The target is a BPSL0761 family protein from Ramlibacter.

Target sequence: MNSTPYLRTRALVQAKELLQALADPEVSPDVPERVRAQAALVLVHYPKLLELQLVHETLPELLGPAPPFSRLRGNPQTDAVLDASLPPGAATGKGD

Starting minibinder: SDKERKEYIVQAKNLIKKLLKMTVKVKEKAKTADKIGKSIAKIILEWAKMGLDRLKKDLSDLKNDPDVDLEEVRTDLKEIQEFADDIEELN

Modelled complex:
Amino acid sequence: MNSTPYLRTRALVQAKELLQALADPEVSPDVPERVRAQAALVLVHYPKLLELQLVHETLPELLGPAPPFSRLRGNPQTDAVLDASLPPGAATGKGD
Amino acid sequence: SDKERKEYIVQAKNLIKKLLKMTVKVKEKAKTADKIGKSIAKIILEWAKMGLDRLKKDLSDLKNDPDVDLEEVRTDLKEIQEFADDIEELN
Repeated sequence: MNSTPYLRTRALVQAKELLQALADPEVSPDVPERVRAQAALVLVHYPKLLELQLVHETLPELLGPAPPFSRLRGNPQTDAVLDASLPPGAATGKGD
Repeated sequence: SDKERKEYIVQAKNLIKKLLKMTVKVKEKAKTADKIGKSIAKIILEWAKMGLDRLKKDLSDLKNDPDVDLEEVRTDLKEIQEFADDIEELN
């Protein structure tokens, strides 16, 4: 299974989200404090999305683009595809 | 609710002002920056424009569209605020 520049950027963003979850006691109340402190320490030095985007623009074969905002997709066709791929329970939570 | 709508209008206006001030500072700093600094400034300015366009649309919808999706507006406000905070941290 080969990684791609796009998948590498997604992995870096997801790893940041995981570390943020580990560091946040409201999100992860059962995490030992030493793990939480390590996650917070790593996050201090974690690359910003802007820095990831700079890497992409200078070395596009290494990292794919870093999307700054979740709604930059803005494409109705893309949004429909995303909705179709959601689990059934998630679809009922979208509406009203 | 009307309370949330009014609150988001204030937040959107404040964030627009913050982004505009930020772009002025970034453009000035870029004039004397090295190659990497100019590249960072270009990205910041491109992303700030995307954020400003989104906020201006949200602000118009908050004022004029009784059916505006307040959850989407809140998400926009949160994400664009985080972007602005990231830029302040770099400086």

All structures and binding outcomes here come from computation, not from experiment.

D86P is likely to be detrimental to binding relative to the starting design, our first reference. Asp86, in binder helix 3, only grazes target Lys48, yet the mutant cannot be placed reliably on the target. Proline lacks a backbone amide hydrogen, so the probable cause is a disturbed helix.

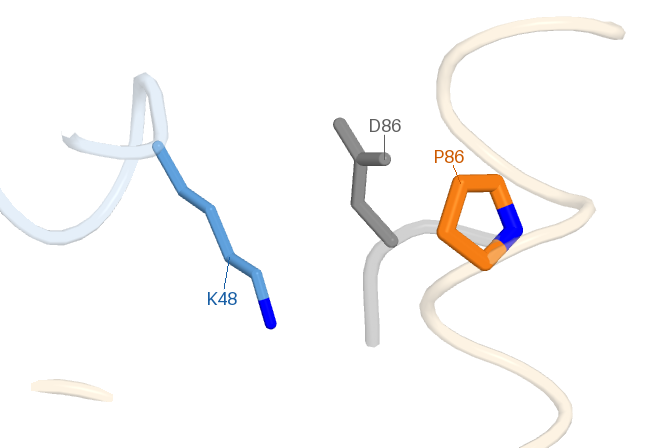
D86P beside target Lys48, with the old side chain gray, the new one orange and target residues blue, as in all close-ups. Here and below, any dashes link polar atoms that lie close in one sampled model; the text goes by what most predictions agree on, which may be fewer bonds.

With W47Q, the complex is predicted to form about as readily as before. Trp47, in binder helix 2, lies against target Leu49, Leu50, Gln53 and Pro68, whereas glutamine keeps only Pro68. New contacts from binder Asp86 and Glu89 to target Lys48 may offset the loss. The reference keeps tryptophan.

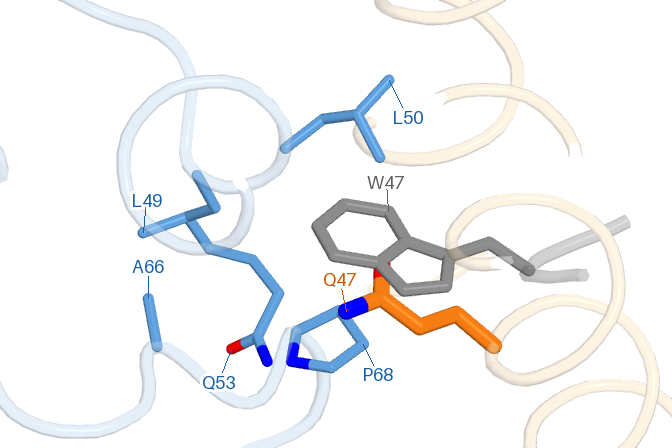
W47Q among target Leu49, Leu50, Gln53, Ala66 and Pro68.

Predicted binding is impaired by F83E. Phe83, in binder helix 3, rests on target Phe69, and with glutamate no dependable binding mode emerges. A carboxylate is costly to remove from water and presumably makes a poor partner for that aromatic ring.

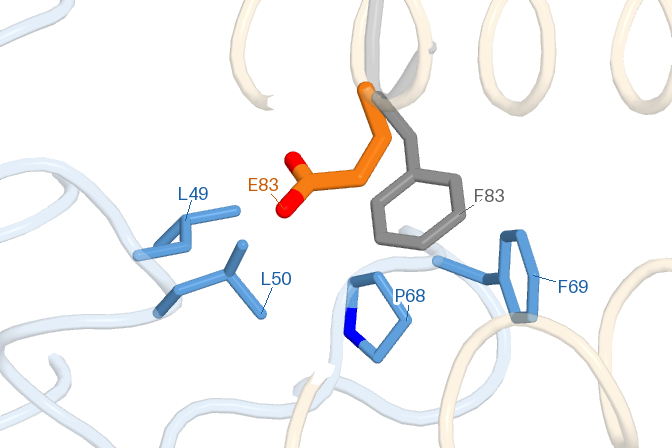
F83E with target Leu49, Leu50, Pro68 and Phe69.

For the W47M mutant, computed affinity falls. The binder gives up the ring that spans target Leu49, Leu50, Gln53 and Pro68, and its placement becomes uncertain. Since glutamine is tolerated here, lost bulk cannot be the whole story, and the contacts do not explain the difference.

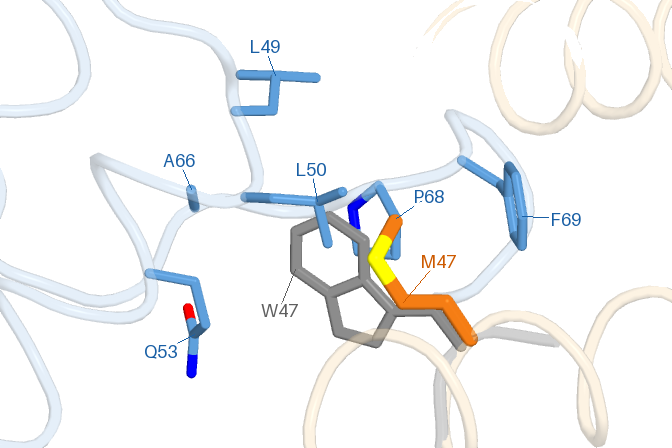
W47M laid onto the reference pose, near target Leu49, Leu50, Gln53 and Pro68.

According to the model, K56R probably leaves recognition of the target intact. Neither lysine nor arginine at this helix 2 position engages the target consistently, and the charge is conserved. Binder Trp47 picks up target Ala66, but the reference stands.

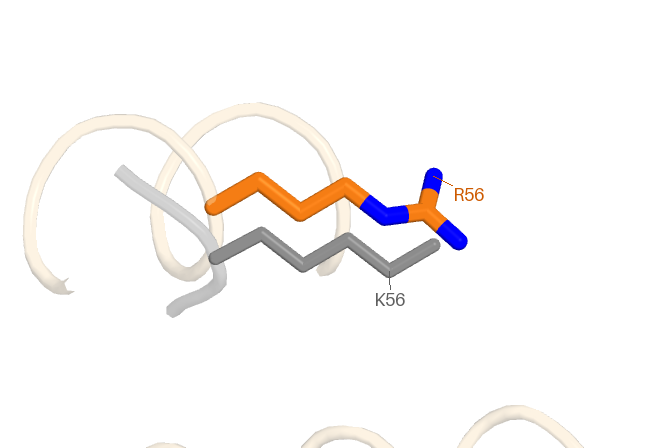
K56R, with no target residue close enough to draw.

I87V is likely to benefit binding. In binder helix 3, isoleucine and valine alike just brush target Leu50. The gains lie nearby: binder Asp86 and Glu89 now meet target Lys48, and binder Leu90 meets target Leu50. Removing a methyl group may let this end of the helix settle closer. This mutant becomes the reference.

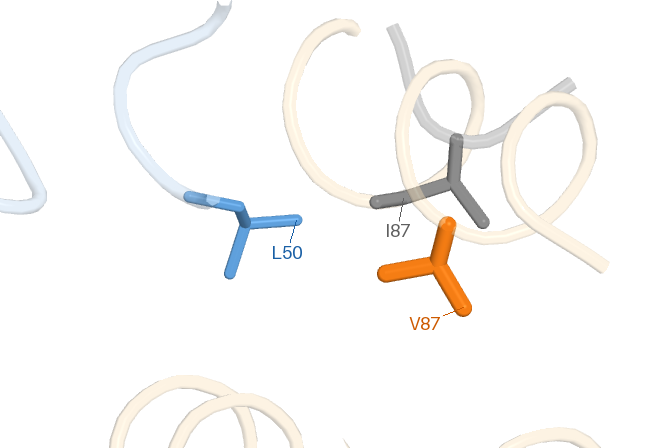
I87V next to target Leu50.

Upon K29E, the modelled complex forms about as readily as that of the reference. The substitution reverses a charge in binder helix 1, but neither side chain makes lasting contact with the target. Binder Met50 gains target Phe69 without evident benefit, and Lys29 stays.

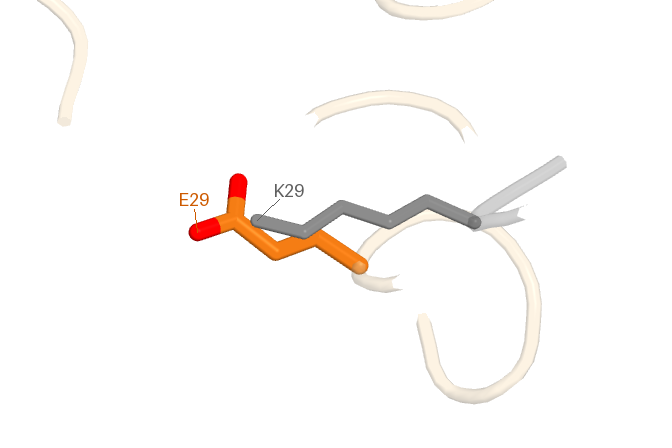
K29E, with no target residue within drawing distance.

Binding under E79Y is expected to be impaired. Glu79, in binder helix 3, sits against target Phe69 and Ser70, hydrogen bonding to the serine's side chain and backbone. In a shifted pose, tyrosine instead touches target Val13 and Pro67 and hydrogen bonds to target Glu17. Binder Trp47 and Met50 gain target Phe69, while binder Glu89 leaves target Lys48. The new arrangement apparently does not repay the lost serine bonds.

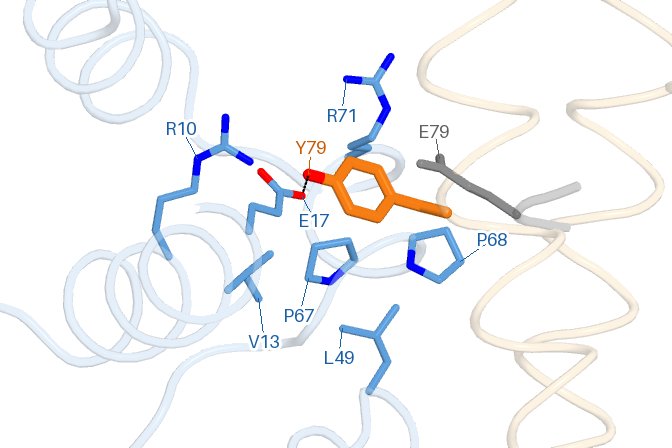
E79Y with target residues including Val13, Glu17 and Pro67.

For K42R, predicted affinity stays level. Lys42, in binder helix 2, scarcely reaches target Glu57, while arginine forms a salt bridge with it. Ion pairs at the edge of an interface compete with water, which may be why this one adds little. It is not carried forward.

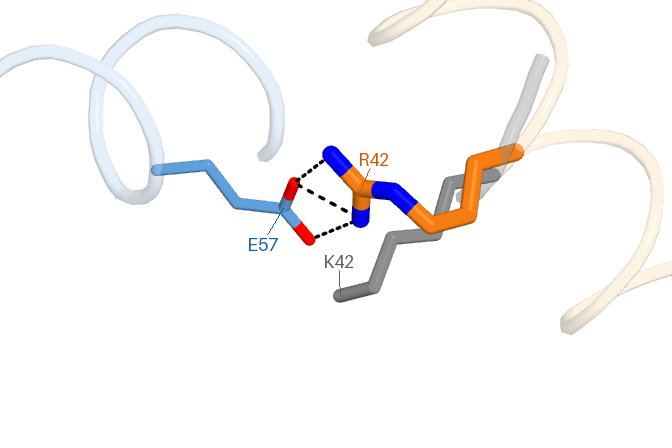
K42R beside target Glu57.

Per the model, I43S+W47V probably impairs recognition severely. In binder helix 2, Ile43 covers target Gln53, Leu54 and Glu57, and Trp47 covers target Leu49, Leu50, Gln53 and Pro68. With both shortened, no convincing complex is found. A loss of hydrophobic surface is the plausible cause, though we cannot divide the blame.

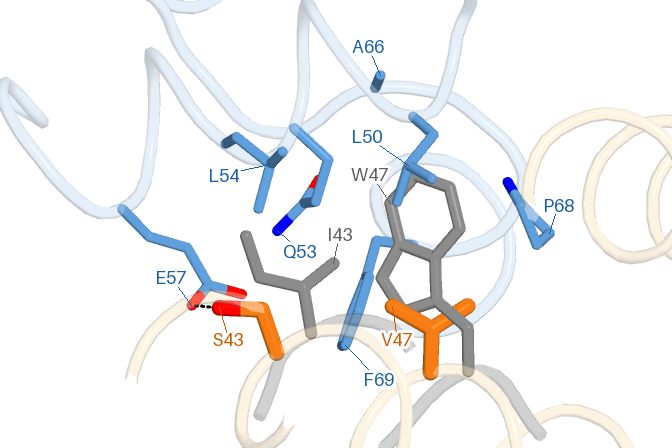
I43S+W47V facing target residues including Leu50, Gln53, Leu54, Glu57 and Pro68.

S39E+F83M is likely to be highly detrimental to binding. In the reference, Ser39 of helix 2 skims target Leu54, and Phe83 of helix 3 leans on target Leu50. The mutant has no well-defined docking position. A charge beside a leucine, the missing aromatic ring, or both could be responsible.

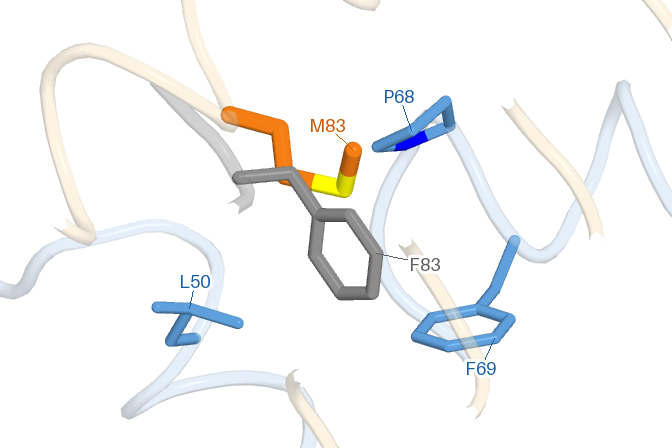
The F83M substitution of this pair, with target Leu50, Pro68 and Phe69.

With V87H, the complex is predicted to form less readily. Histidine presses on target Leu50 more than valine does, but binder Ile40, Phe83 and Asp86 lose target Leu54, Leu50 and Lys48, respectively. Together with I87V, this suggests that a compact side chain at position 87 leaves room for other contacts to close.

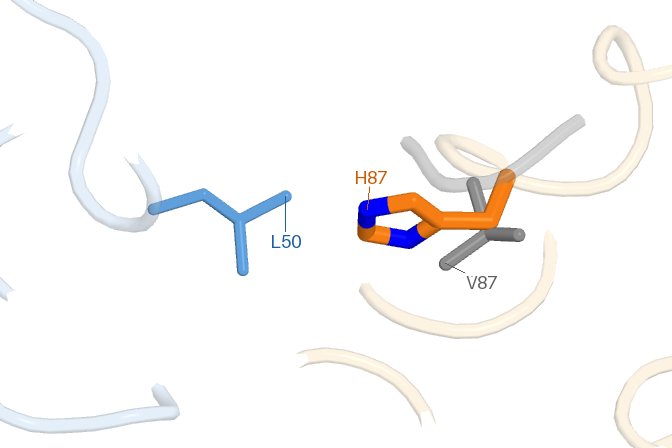
V87H beside target Leu50, with the old binder laid onto the new pose.

Modelled binding is preserved under M50F. Met50, in binder helix 2, contacts target Pro68, and phenylalanine reaches both Pro68 and Phe69. Either hydrophobic side chain seems adequate against this loop, and the reference retains methionine.

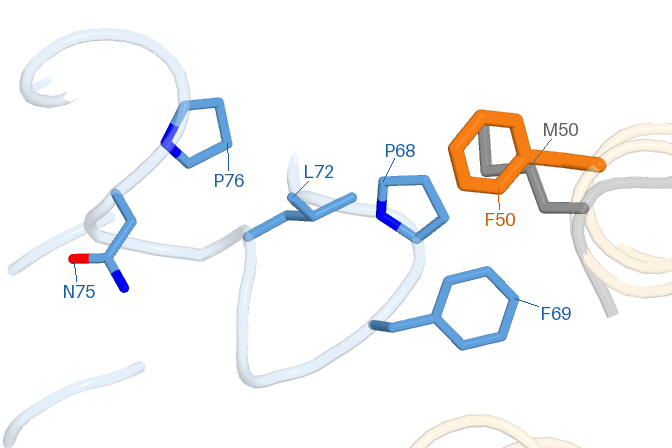
M50F near target Pro68, Phe69 and Leu72.

For the R54I mutant, computed affinity rises. Arg54, in binder helix 2, has no stable partner on the target, whereas isoleucine nestles against target Phe69 and Arg71. Binder Met50 also gains target Phe69, and binder Asp76 gains target Arg71. The substitution plausibly adds nonpolar packing while relieving repulsion between arginines. It joins I87V in the reference.

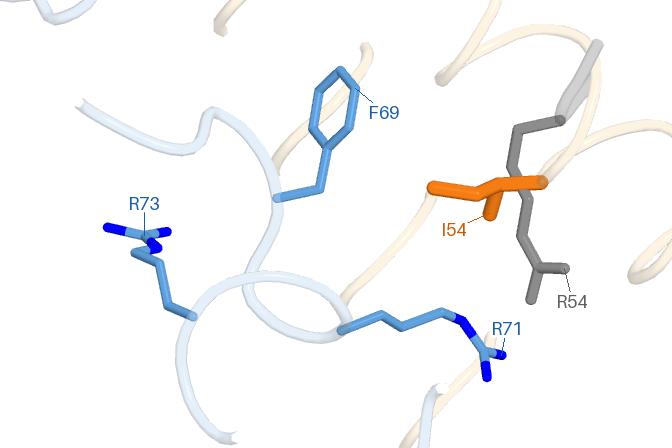
R54I with target Phe69, Arg71 and Arg73.

The model suggests that D58E leaves recognition intact. Either acid at this helix 2 position forms a salt bridge with target Arg71, so charge seems to matter more than length. Contacts from binder Ile40 to target Leu50 and from binder Asp76 to target Arg71 lapse at no clear cost. Asp58 stays.

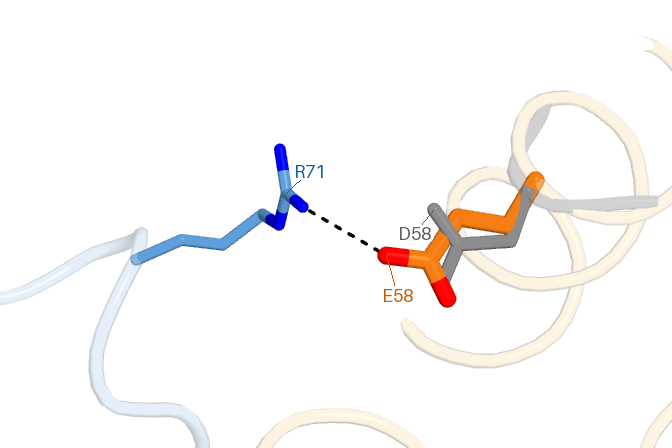
D58E beside target Arg71, with the old binder laid onto the new pose.

I40M+K57E is likely to be beneficial for binding. Both positions lie in binder helix 2. Ile40 touches target Leu50, while the longer methionine extends across Leu50, Glu51 and Leu54. Binder Lys57 has no persistent contact, while its replacement forms a salt bridge with target Arg71. Binder Leu90 also reaches target Lys48. Wider packing and complementary charge could each help, but neither substitution is tested alone. Both enter the reference.

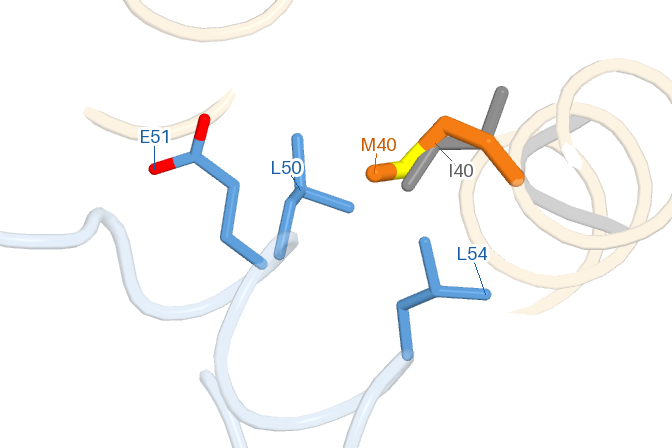
The I40M substitution of this pair, with target Leu50, Glu51 and Leu54.

When E79Y is made in this reference, the complex is again predicted to form less readily. Tyrosine now lies against target Phe69, Ser70 and Arg73, but lacks glutamate's hydrogen bonds to Ser70. Binder Ile54 and Glu57 lose target Arg71, and binder Met50 trades target Leu72 for Pro68, although binder Glu82 gains a salt bridge with target Lys16. Both E79Y mutants forfeit the serine bonds, which points to a shared cause.

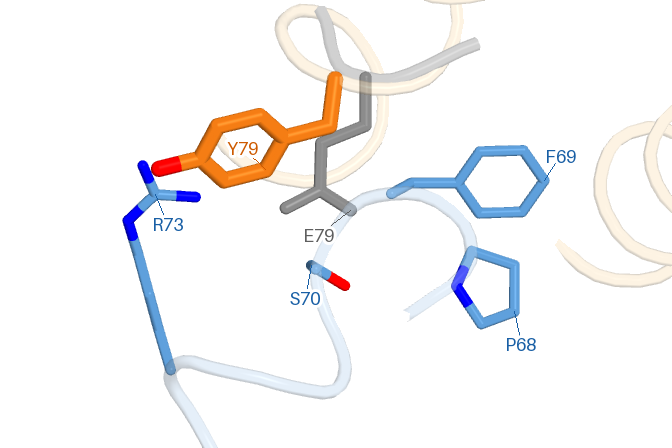
E79Y with target Pro68, Phe69, Ser70 and Arg73.

The best design overall carries I40M+R54I+K57E+I87V. It is predicted to bind far better than the start, and its interface is modelled with moderate confidence.

Final sequence: SDKERKEYIVQAKNLIKKLLKMTVKVKEKAKTADKIGKSMAKIILEWAKMGLDILKEDLSDLKNDPDVDLEEVRTDLKEIQEFADDVEELN

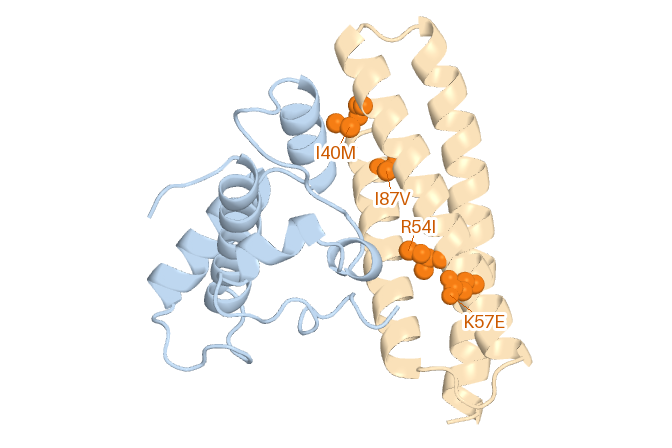
The final complex, with the target pale blue, the binder pale orange and side chains that differ from the start as orange spheres.

The predictions favor a binder whose helices 2 and 3 present a hydrophobic face to target Leu50, Leu54, Pro68 and Phe69. Binder Met40, Ile43, Ile44 and Trp47 cover the target helix bearing those leucines, while binder Met50, Ile54, Ile80 and the aromatic Phe83 surround target Phe69. There is some latitude, since binder position 50 accepts phenylalanine and position 47 accepts glutamine, though not methionine.

Around this face, they favor acidic side chains: binder Glu57, Asp58, Glu72 and Asp76 pair with target Arg71, binder Glu79 hydrogen bonds to target Ser70, and binder Glu89 pairs with target Lys48. A compact valine at binder position 87 appears to help its neighbors reach target Lys48 and Leu50.

In the binder, the predictions argue against arginine at 54, tyrosine at 79, glutamate at 83, proline at 86 and histidine at 87, and most strongly against the combinations I43S+W47V and S39E+F83M.